Side-chain substitutions in a nanobody against ribosomal protein bS20

The target, small ribosomal subunit protein bS20 from Chloroflexota: MRKEGSLPKTKSVHGAARSAEKKRMRNRSVRSAIKTYITKTDNLIGAKEWGLAQETALATVSRIDRAVSKGIIHRNKAARLKSQLMKKLNQALPERSGG

The starting nanobody: QVQLVESGGGLVQAGGSLRLSCAASGFTFSDNSMYWYRQAPGKEREWVAAISSDGSITRYADSVKGRFTISRDNAKNTVYLQMNSLKPEDTAVYYCNVLIFDSRGRLTRYWGQGTQVTVSA

Here is the predicted structure of the unmutated complex.
């Protein structure tokens, strides 16, 4: 039922609802993509594809940071995800850059 | 439109140094990790180094660790590769690239044109 109500604020409420639904769908897509790339990093580690694992891990870190700035992921969860991802990478790789 | 322009390549004697630059435009540079790759004649393009969006995390291929340093200046939208103790096997075209999440959350890779580095014995 779309008519008969007060127009200005009622129409703004409908626009806000559609905007909120679109944002919710986008936010879910972002979270799903991050989970997917964490899994891809894990798989690359298991396959000993060291270059690709490091590349994918850093792209994932950057996406997590962007998700925090947009309010999609809480900063505490983001810190935990990044720490766990980099820990897995560092433990699997005989990383020699730090000497 | 994403653009990456490498510069700083050239001919250098073994043991020498070069600093490569990659100027970026057409995307939010400070949101994205940046990467250096290289391709020697007759070989596949290979990963060299990576740097996170804020510069706090760097990673290197084993063949360049201790000799190459990746860095970035987010105010200038530029990523650098400082190459020291260069060897003839470092001879390659060096490419910077970026992986960007598109509007659907998929990663898309963009390449620069490359800059030639030649290390003479």
């Amino acid at each position: 039922m779309r008519k008969e109500g007060s127009l200005p604020k009622t129409k703004s409420v409908h626009g806000a609802a559609r905007s909120a639904e679109k944002k919710r769908m986008r936010n879910r897509s972002v979270r799903s993509a991050i989970k997917t790339y964490i899994t891809k990093t894990d798989n690359l580690i298991g396959a000993k594809e060291w270059g690709l694992a490091q590349e994918t891990a850093l792209a994932t870190v950057s996406r997590i940071d962007r998700a925090v700035s947009k309010g999609i992921i809480h900063r505490n969860k983001a810190a935990r995800l990044k720490s766990q991802l980099m820990k897995k990478l560092n433990q699997a790789l005989p990383e020699r850059s730090g000497g | 439109q994403v653009q990456l322009v490498e510069s700083g390549g050239g001919l250098v004697q073994a043991g020498g140094s070069l600093r490569l630059s990659c100027a970026a435009s057409g995307f939010t540079f400070s949101d994205n990790s940046m990467y250096w790759y290289r391709q020697a004649p007759g070989k596949e393009r290979e990963w060299v180094a990576a740097i996170s969006s804020d510069g706090s995390i760097t990673r290197y291929a084993d063949s360049v660790k201790g000799r190459f340093t990746i860095s970035r200046d987010n105010a200038k939208n530029t990523v650098y590769l400082q190459m020291n103790s260069l060897k003839p096997e470092d001879t390659a075209v060096y490419y910077c690239n970026v992986l960007i999440f598109d509007s659907r959350g998929r990663l898309t890779r963009y390449w620069g044109q490359g800059t030639q580095v030649t290390v003479s014995a």

The site is a helical surface of the target that includes Y37, E55, L58, S62 and R63. Binder CDR1 and CDR2 meet the region around target L58 and S62, CDR3 reaches target Y37, and both CDR3 and framework residues contact target E55. Numbering runs sequentially along each chain rather than following an antibody scheme, and both chains have a Y37.

Every structure and binding outcome here comes from computation, with nothing measured at the bench. Each variant is made from and compared with the parent, the best design so far, and all substitutions are in the binder.

1. Problem: What does L99F do in CDR3? Solution: Predicted affinity falls, and the parent stays. Binder L99 packs against target E55, but with phenylalanine the complex cannot be placed reliably. A rigid aromatic ring may fit poorly where the smaller, branched leucine sits.

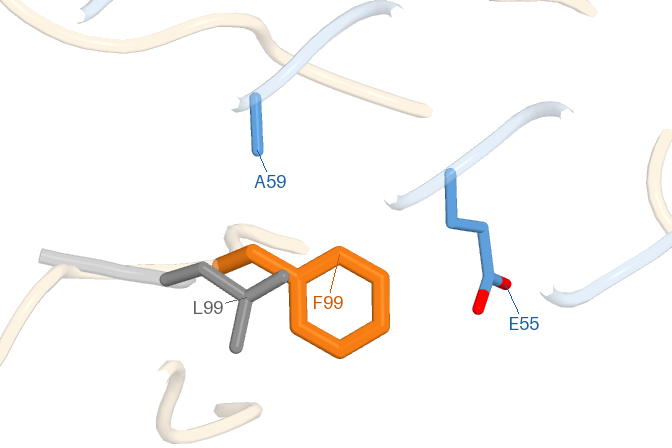
L99F beside target E55 and A59, with the old side chain gray, the new one orange and target residues blue. Throughout, dashed lines are the polar contacts of just the one model drawn; the discussion ignores those that don't recur across predictions.

2. Problem: How does S33N fare in CDR1? Solution: It is disfavored by the calculation and dropped. Binder S33 packs on target L58 and hydrogen-bonds to its backbone and to target S62. Asparagine yields no dependable pose. Although also polar, it may be too long to make those close bonds.

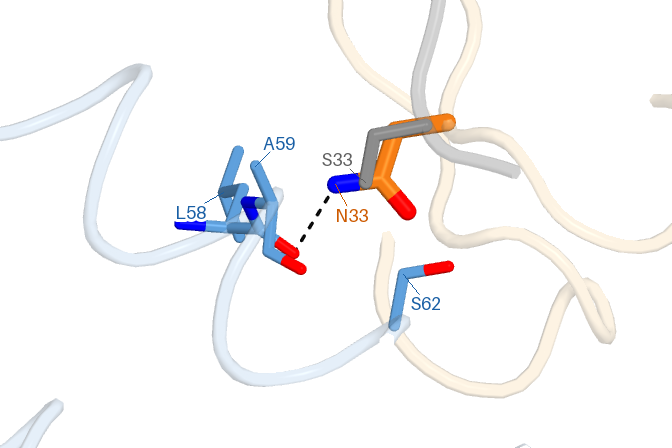
S33N with target L58, A59 and S62.

3. Problem: What follows from combining Y35E in CDR1 with R59F in CDR2? Solution: Predicted affinity falls sharply, so neither is kept. In the parent, binder Y35 packs on target E55 and hydrogen-bonds to its backbone, while binder R59 packs on target Q54 and hydrogen-bonds to N90. The variant has no trustworthy pose. Glutamate could repel target E55, and phenylalanine cannot replace arginine's hydrogen bond, but the effects cannot be separated.

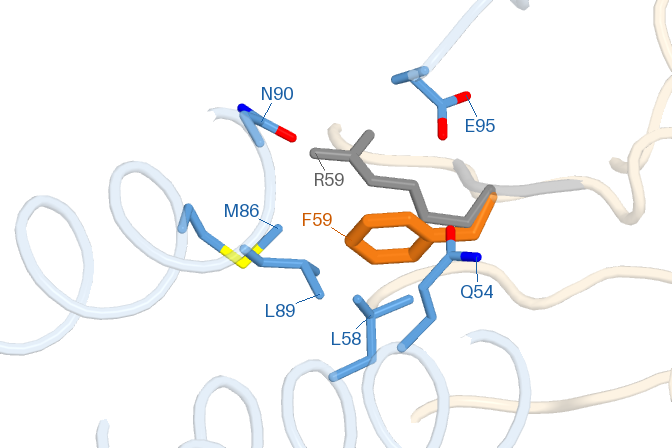
R59F near target Q54, L58 and N90, with the variant laid onto the parent's pose.

4. Problem: Does R106L in CDR3 matter? Solution: It is predicted to be neutral, and the parent stands. Arginine and leucine alike only graze target Y37, which suggests that this side chain contributes little to the interface.

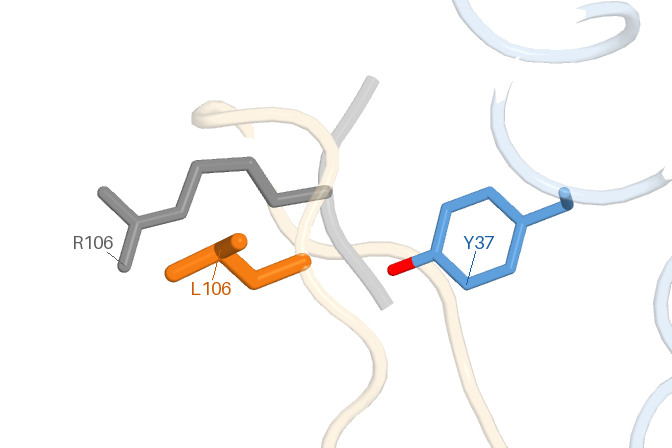
R106L beside target Y37.

5. Problem: What happens when S33M in CDR1 accompanies R106L? Solution: The pair is expected to hurt binding badly and is discarded. No reliable pose emerges. Since R106L alone is neutral, methionine is the likely cause: it is longer than serine and lacks the hydroxyl for bonding to target L58 and S62.

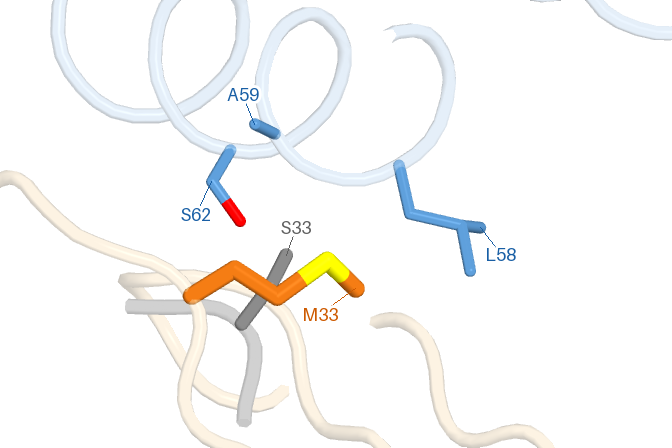
S33M with target L58, A59 and S62.

6. Problem: What is the effect of S53F in CDR2? Solution: Predicted affinity hardly moves, so serine stays. Binder S53 only brushes target S62, whereas phenylalanine packs on target S62 and D65. There is room for the ring, but a hydrophobic group may gain little from these polar neighbors.

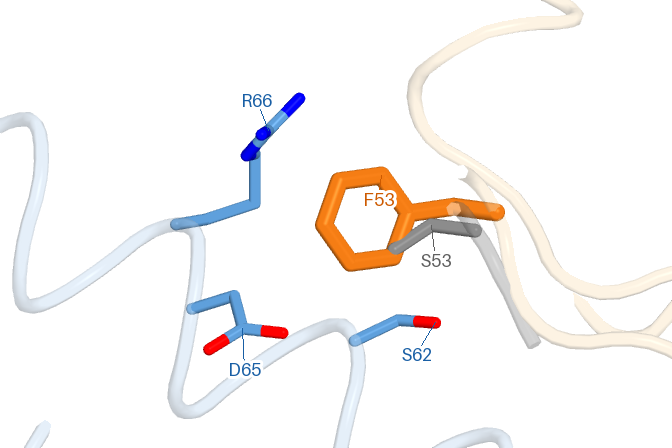
S53F near target S62, D65 and R66.

7. Problem: How does CDR1 respond to S33L? Solution: The substitution is predicted to be strongly deleterious and is dropped. Serine's hydrogen bonds to target L58 and S62 give way to a complex that cannot be modelled with confidence. Together with asparagine and methionine, leucine suggests that this spot has little room for a larger side chain.

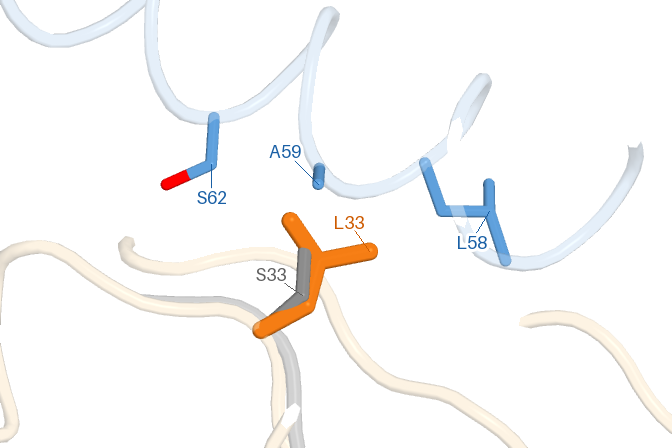
S33L with target L58, A59 and S62.

8. Problem: What do D54N and I57L do together in CDR2? Solution: Predicted affinity rises, and this variant becomes the parent. Binder D54 sits near the like charge of target D65, while neutral N54 packs against it. Binder I57 packs on target L58, while L57 also reaches target V61 and M86. Relief of repulsion and broader hydrophobic packing are both plausible, and neither substitution is tested alone.

Elsewhere, binder N32 gains a hydrogen bond to target R63, binder S33 gains one to the target A59 backbone, and binder S53 packs on target S62. Binder W47 and L107 lose packing on target G51 and Y37, respectively.

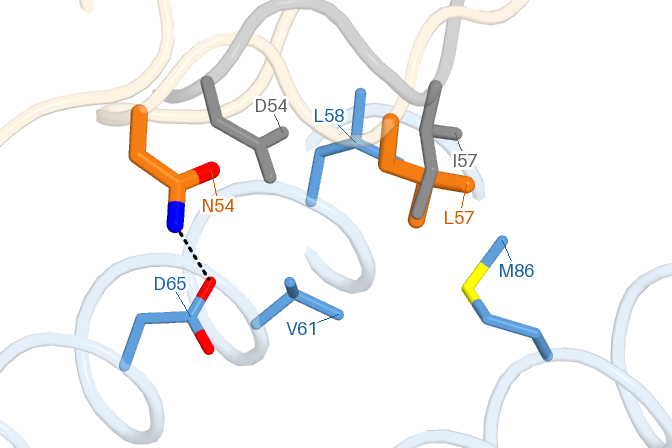
I57L and D54N with target L58, V61, D65 and M86.

9. Problem: Where does S33W in CDR1, paired with F101M in CDR3, lead? Solution: The calculation heavily disfavors the pair, leaving the parent in place. Binder S33 hydrogen-bonds to target L58, A59 and S62, and binder F101 packs on target Y37 and A59, but the variant finds no convincing pose. Tryptophan probably crowds the helix, though losing the F101 ring could also matter.

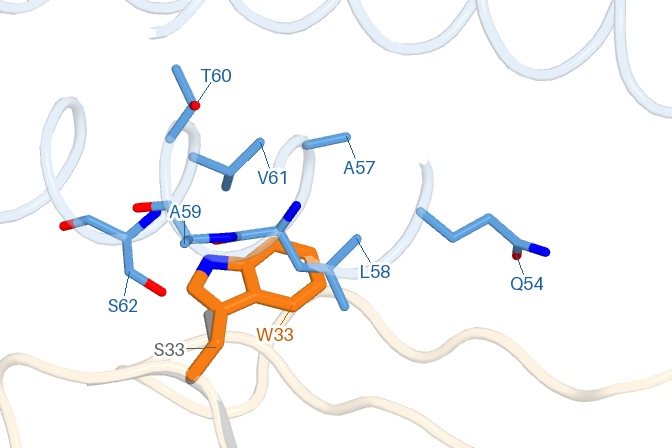
S33W near target L58, A59 and S62, with the variant laid onto the parent's pose.

10. Problem: What comes of Y35I in CDR1? Solution: It is predicted to be beneficial and joins the parent. Binder Y35 packs on target E55 and hydrogen-bonds to its backbone, yet isoleucine scarcely reaches that residue. Meanwhile binder W47 gains packing on target G51, binder R59 on target Q54, and binder L99 on target A59. The recently gained hydrogen bonds of binder N32 and S33 disappear, as does binder F101's packing on target A59. The local contacts do not explain the gain, though a smaller side chain may let its neighbors settle better.

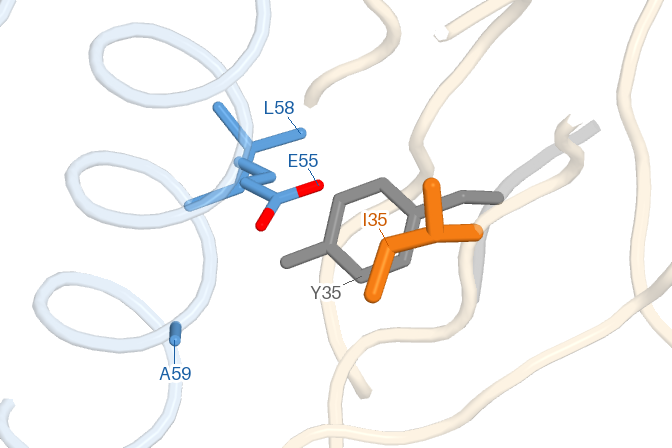
Y35I with target E55, L58 and A59.

11. Problem: How do F101Y and R109K fare together in CDR3? Solution: Predicted affinity falls steeply, and both are dropped. In the parent, binder F101 packs on target Y37 and R63, and binder R109 forms a salt bridge with target E55. The variant's placement is uncertain. The added hydroxyl may be hard to accommodate, or lysine may not reproduce arginine's geometry. Even conservative substitutions can change a fit.

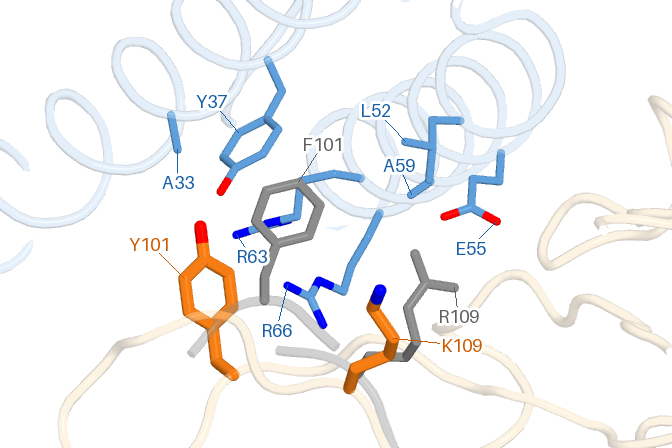
F101Y and R109K near target Y37, E55 and R63, with the variant laid onto the parent's pose.

12. Problem: What does S52N do in CDR2? Solution: It is favored by the calculation and carried forward. In this parent, binder S52 makes only glancing contact with target L58 and S62, whereas asparagine packs on L58. Binder A50 also gains packing on target E55, while binder S33 and R59 lose it on target L58 and M86, respectively. The longer side chain plausibly fills a small gap.

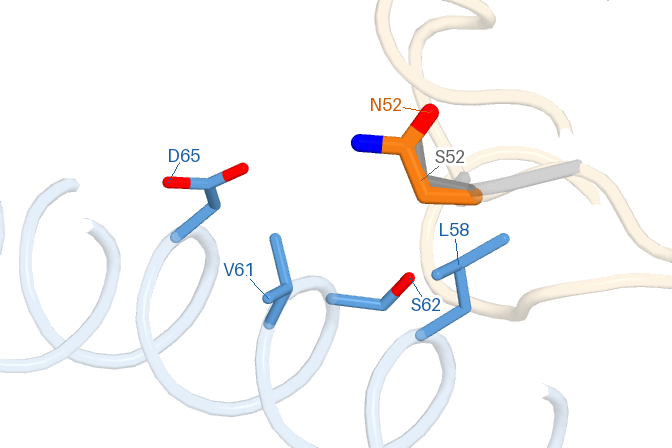
S52N with target L58, V61, S62 and D65.

13. Problem: What results from R59T in CDR2 with R106F in CDR3? Solution: The combination is expected to hurt greatly, and the parent remains. Binder R59 packs on target Q54 and L58 and hydrogen-bonds to N90, while binder R106 just skims target Y37. The variant lacks a reliable pose. Threonine's short reach is the likelier problem, although phenylalanine at 106 is never tested alone.

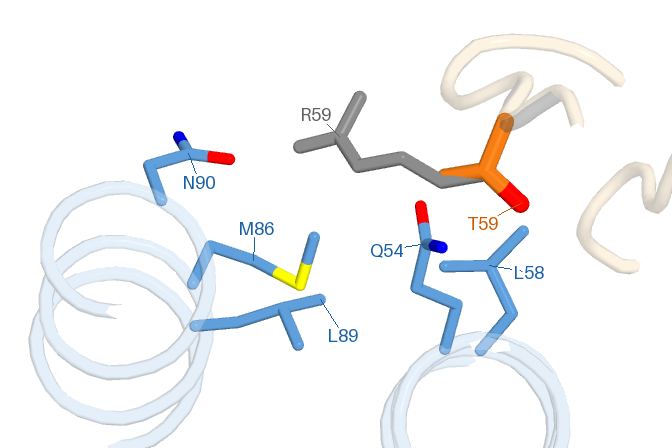
R59T near target Q54, L58 and N90, with the variant laid onto the parent's pose.

14. Problem: What about D31N in CDR1 with L107M in CDR3? Solution: Predicted affinity falls a long way, so neither is retained. Binder N31 still packs on target R66 but loses aspartate's salt bridge. Binder M107 keeps leucine's packing and backbone hydrogen bond with target Y37, but no longer contacts target A59. Binder L99 also leaves target A59, while binder G105 gains a backbone hydrogen bond to target Y37. Lost charge pairing, looser packing or both could be responsible.

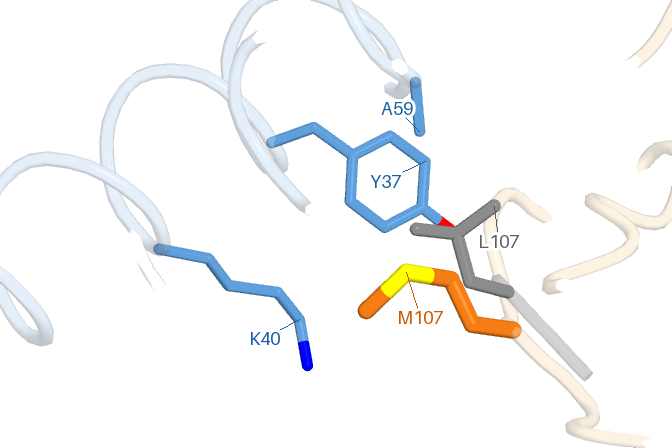
L107M with target Y37, K40 and A59.

15. Problem: What is the outcome of S33H in CDR1? Solution: It is strongly disfavored by the calculation, and serine stays. Binder S33 now lies only lightly against target L58, A59 and S62. Histidine packs on L58 and A59 and makes a backbone hydrogen bond with S62, and binder I35 and F101 gain packing too. However, binder A50 and N52 lose their packing on target E55 and L58, and binder S53 loses a hydrogen bond to target S62. The ring seems to make its contacts at the expense of CDR2.

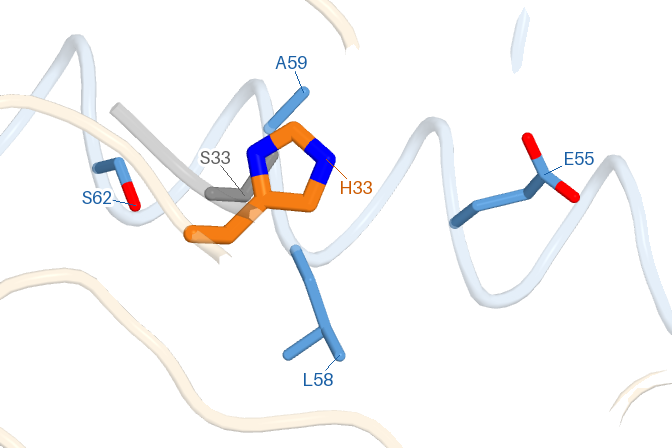
S33H with target E55, L58, A59 and S62.

16. Problem: How does CDR3 respond to L107M with R109T? Solution: The pair is predicted to be highly deleterious and is discarded. No credible pose remains. Threonine cannot replace binder R109's salt bridge to target E55, and methionine may fit target Y37 and A59 less well than leucine. Neither is isolated, so the cause stays open.

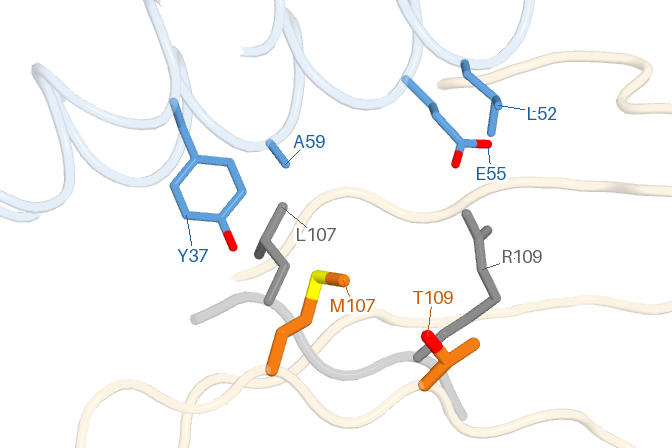
L107M and R109T near target Y37, E55 and A59, with the variant laid onto the parent's pose.

17. Problem: What happens with S33G in CDR1 and L107A in CDR3? Solution: Predicted affinity falls markedly, and the parent holds. The model cannot place the variant securely. Alanine removes most of the side chain that packs on target Y37 and A59. Glycine gives up only light contacts with target L58, A59 and S62, but could loosen the loop. Either may contribute.

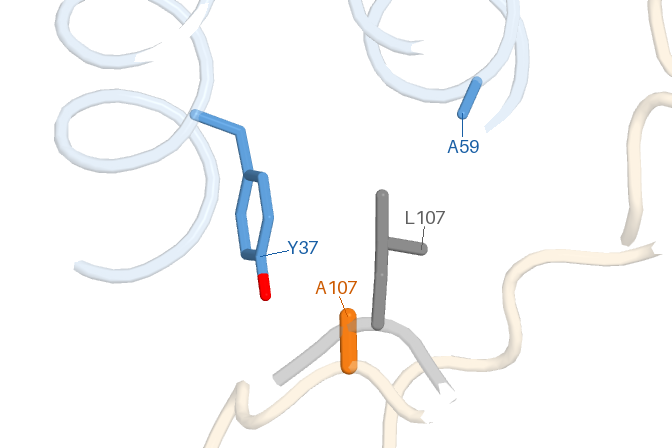
L107A with target Y37 and A59.

18. Problem: What is the effect of R59N in CDR2 with L107W in CDR3? Solution: These are expected to hurt binding severely, and neither is kept. The pose is unreliable. Asparagine may be too short to span target Q54, L58 and N90 as arginine does, and tryptophan may be too bulky for leucine's place against target Y37 and A59.

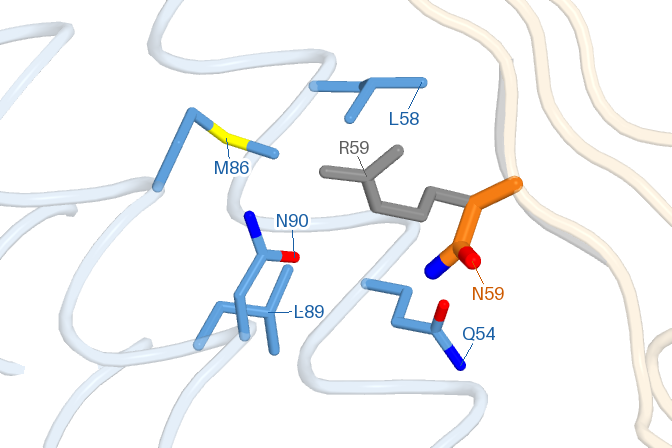
R59N near target Q54, L58 and N90, with the variant laid onto the parent's pose.

The best design overall is variant 12, carrying Y35I, S52N, D54N and I57L. Its predicted binding is far better than that of the starting nanobody, and its interface is modelled with confidence.

The final sequence: QVQLVESGGGLVQAGGSLRLSCAASGFTFSDNSMIWYRQAPGKEREWVAAINSNGSLTRYADSVKGRFTISRDNAKNTVYLQMNSLKPEDTAVYYCNVLIFDSRGRLTRYWGQGTQVTVSA

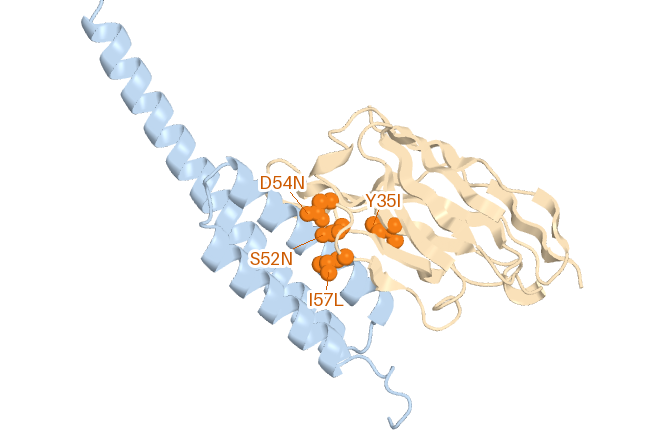
The final complex, with the target pale blue, the binder pale orange and side chains that differ from the start shown as orange spheres.

For this target, the predictions favor close packing on L58, V61 and M86, supplied by binder L57 and, at L58, by N52. They favor a neutral residue at binder 54 near target D65, although that change comes paired with I57L. Target Y37, A59 and R63 are covered by the hydrophobic binder residues L99, F101 and L107, with the L107 backbone also hydrogen-bonding to target Y37.

Target E55 takes a salt bridge from binder R109, a hydrogen bond from binder Y37, and packing from binder W47, A50 and L99, while isoleucine is preferred over tyrosine at nearby binder 35. Binder D31 pairs with target R66, binder S53 hydrogen-bonds to target S62, and the long binder R59 reaches target N90.

The calculations argue against anything larger than serine at binder 33 and against phenylalanine at 99. They also counsel leaving binder D31, R59, F101, L107 and R109 in place, though the evidence there comes only from paired substitutions. Phenylalanine at binder 53 and leucine at 106 are tolerated but bring no predicted gain.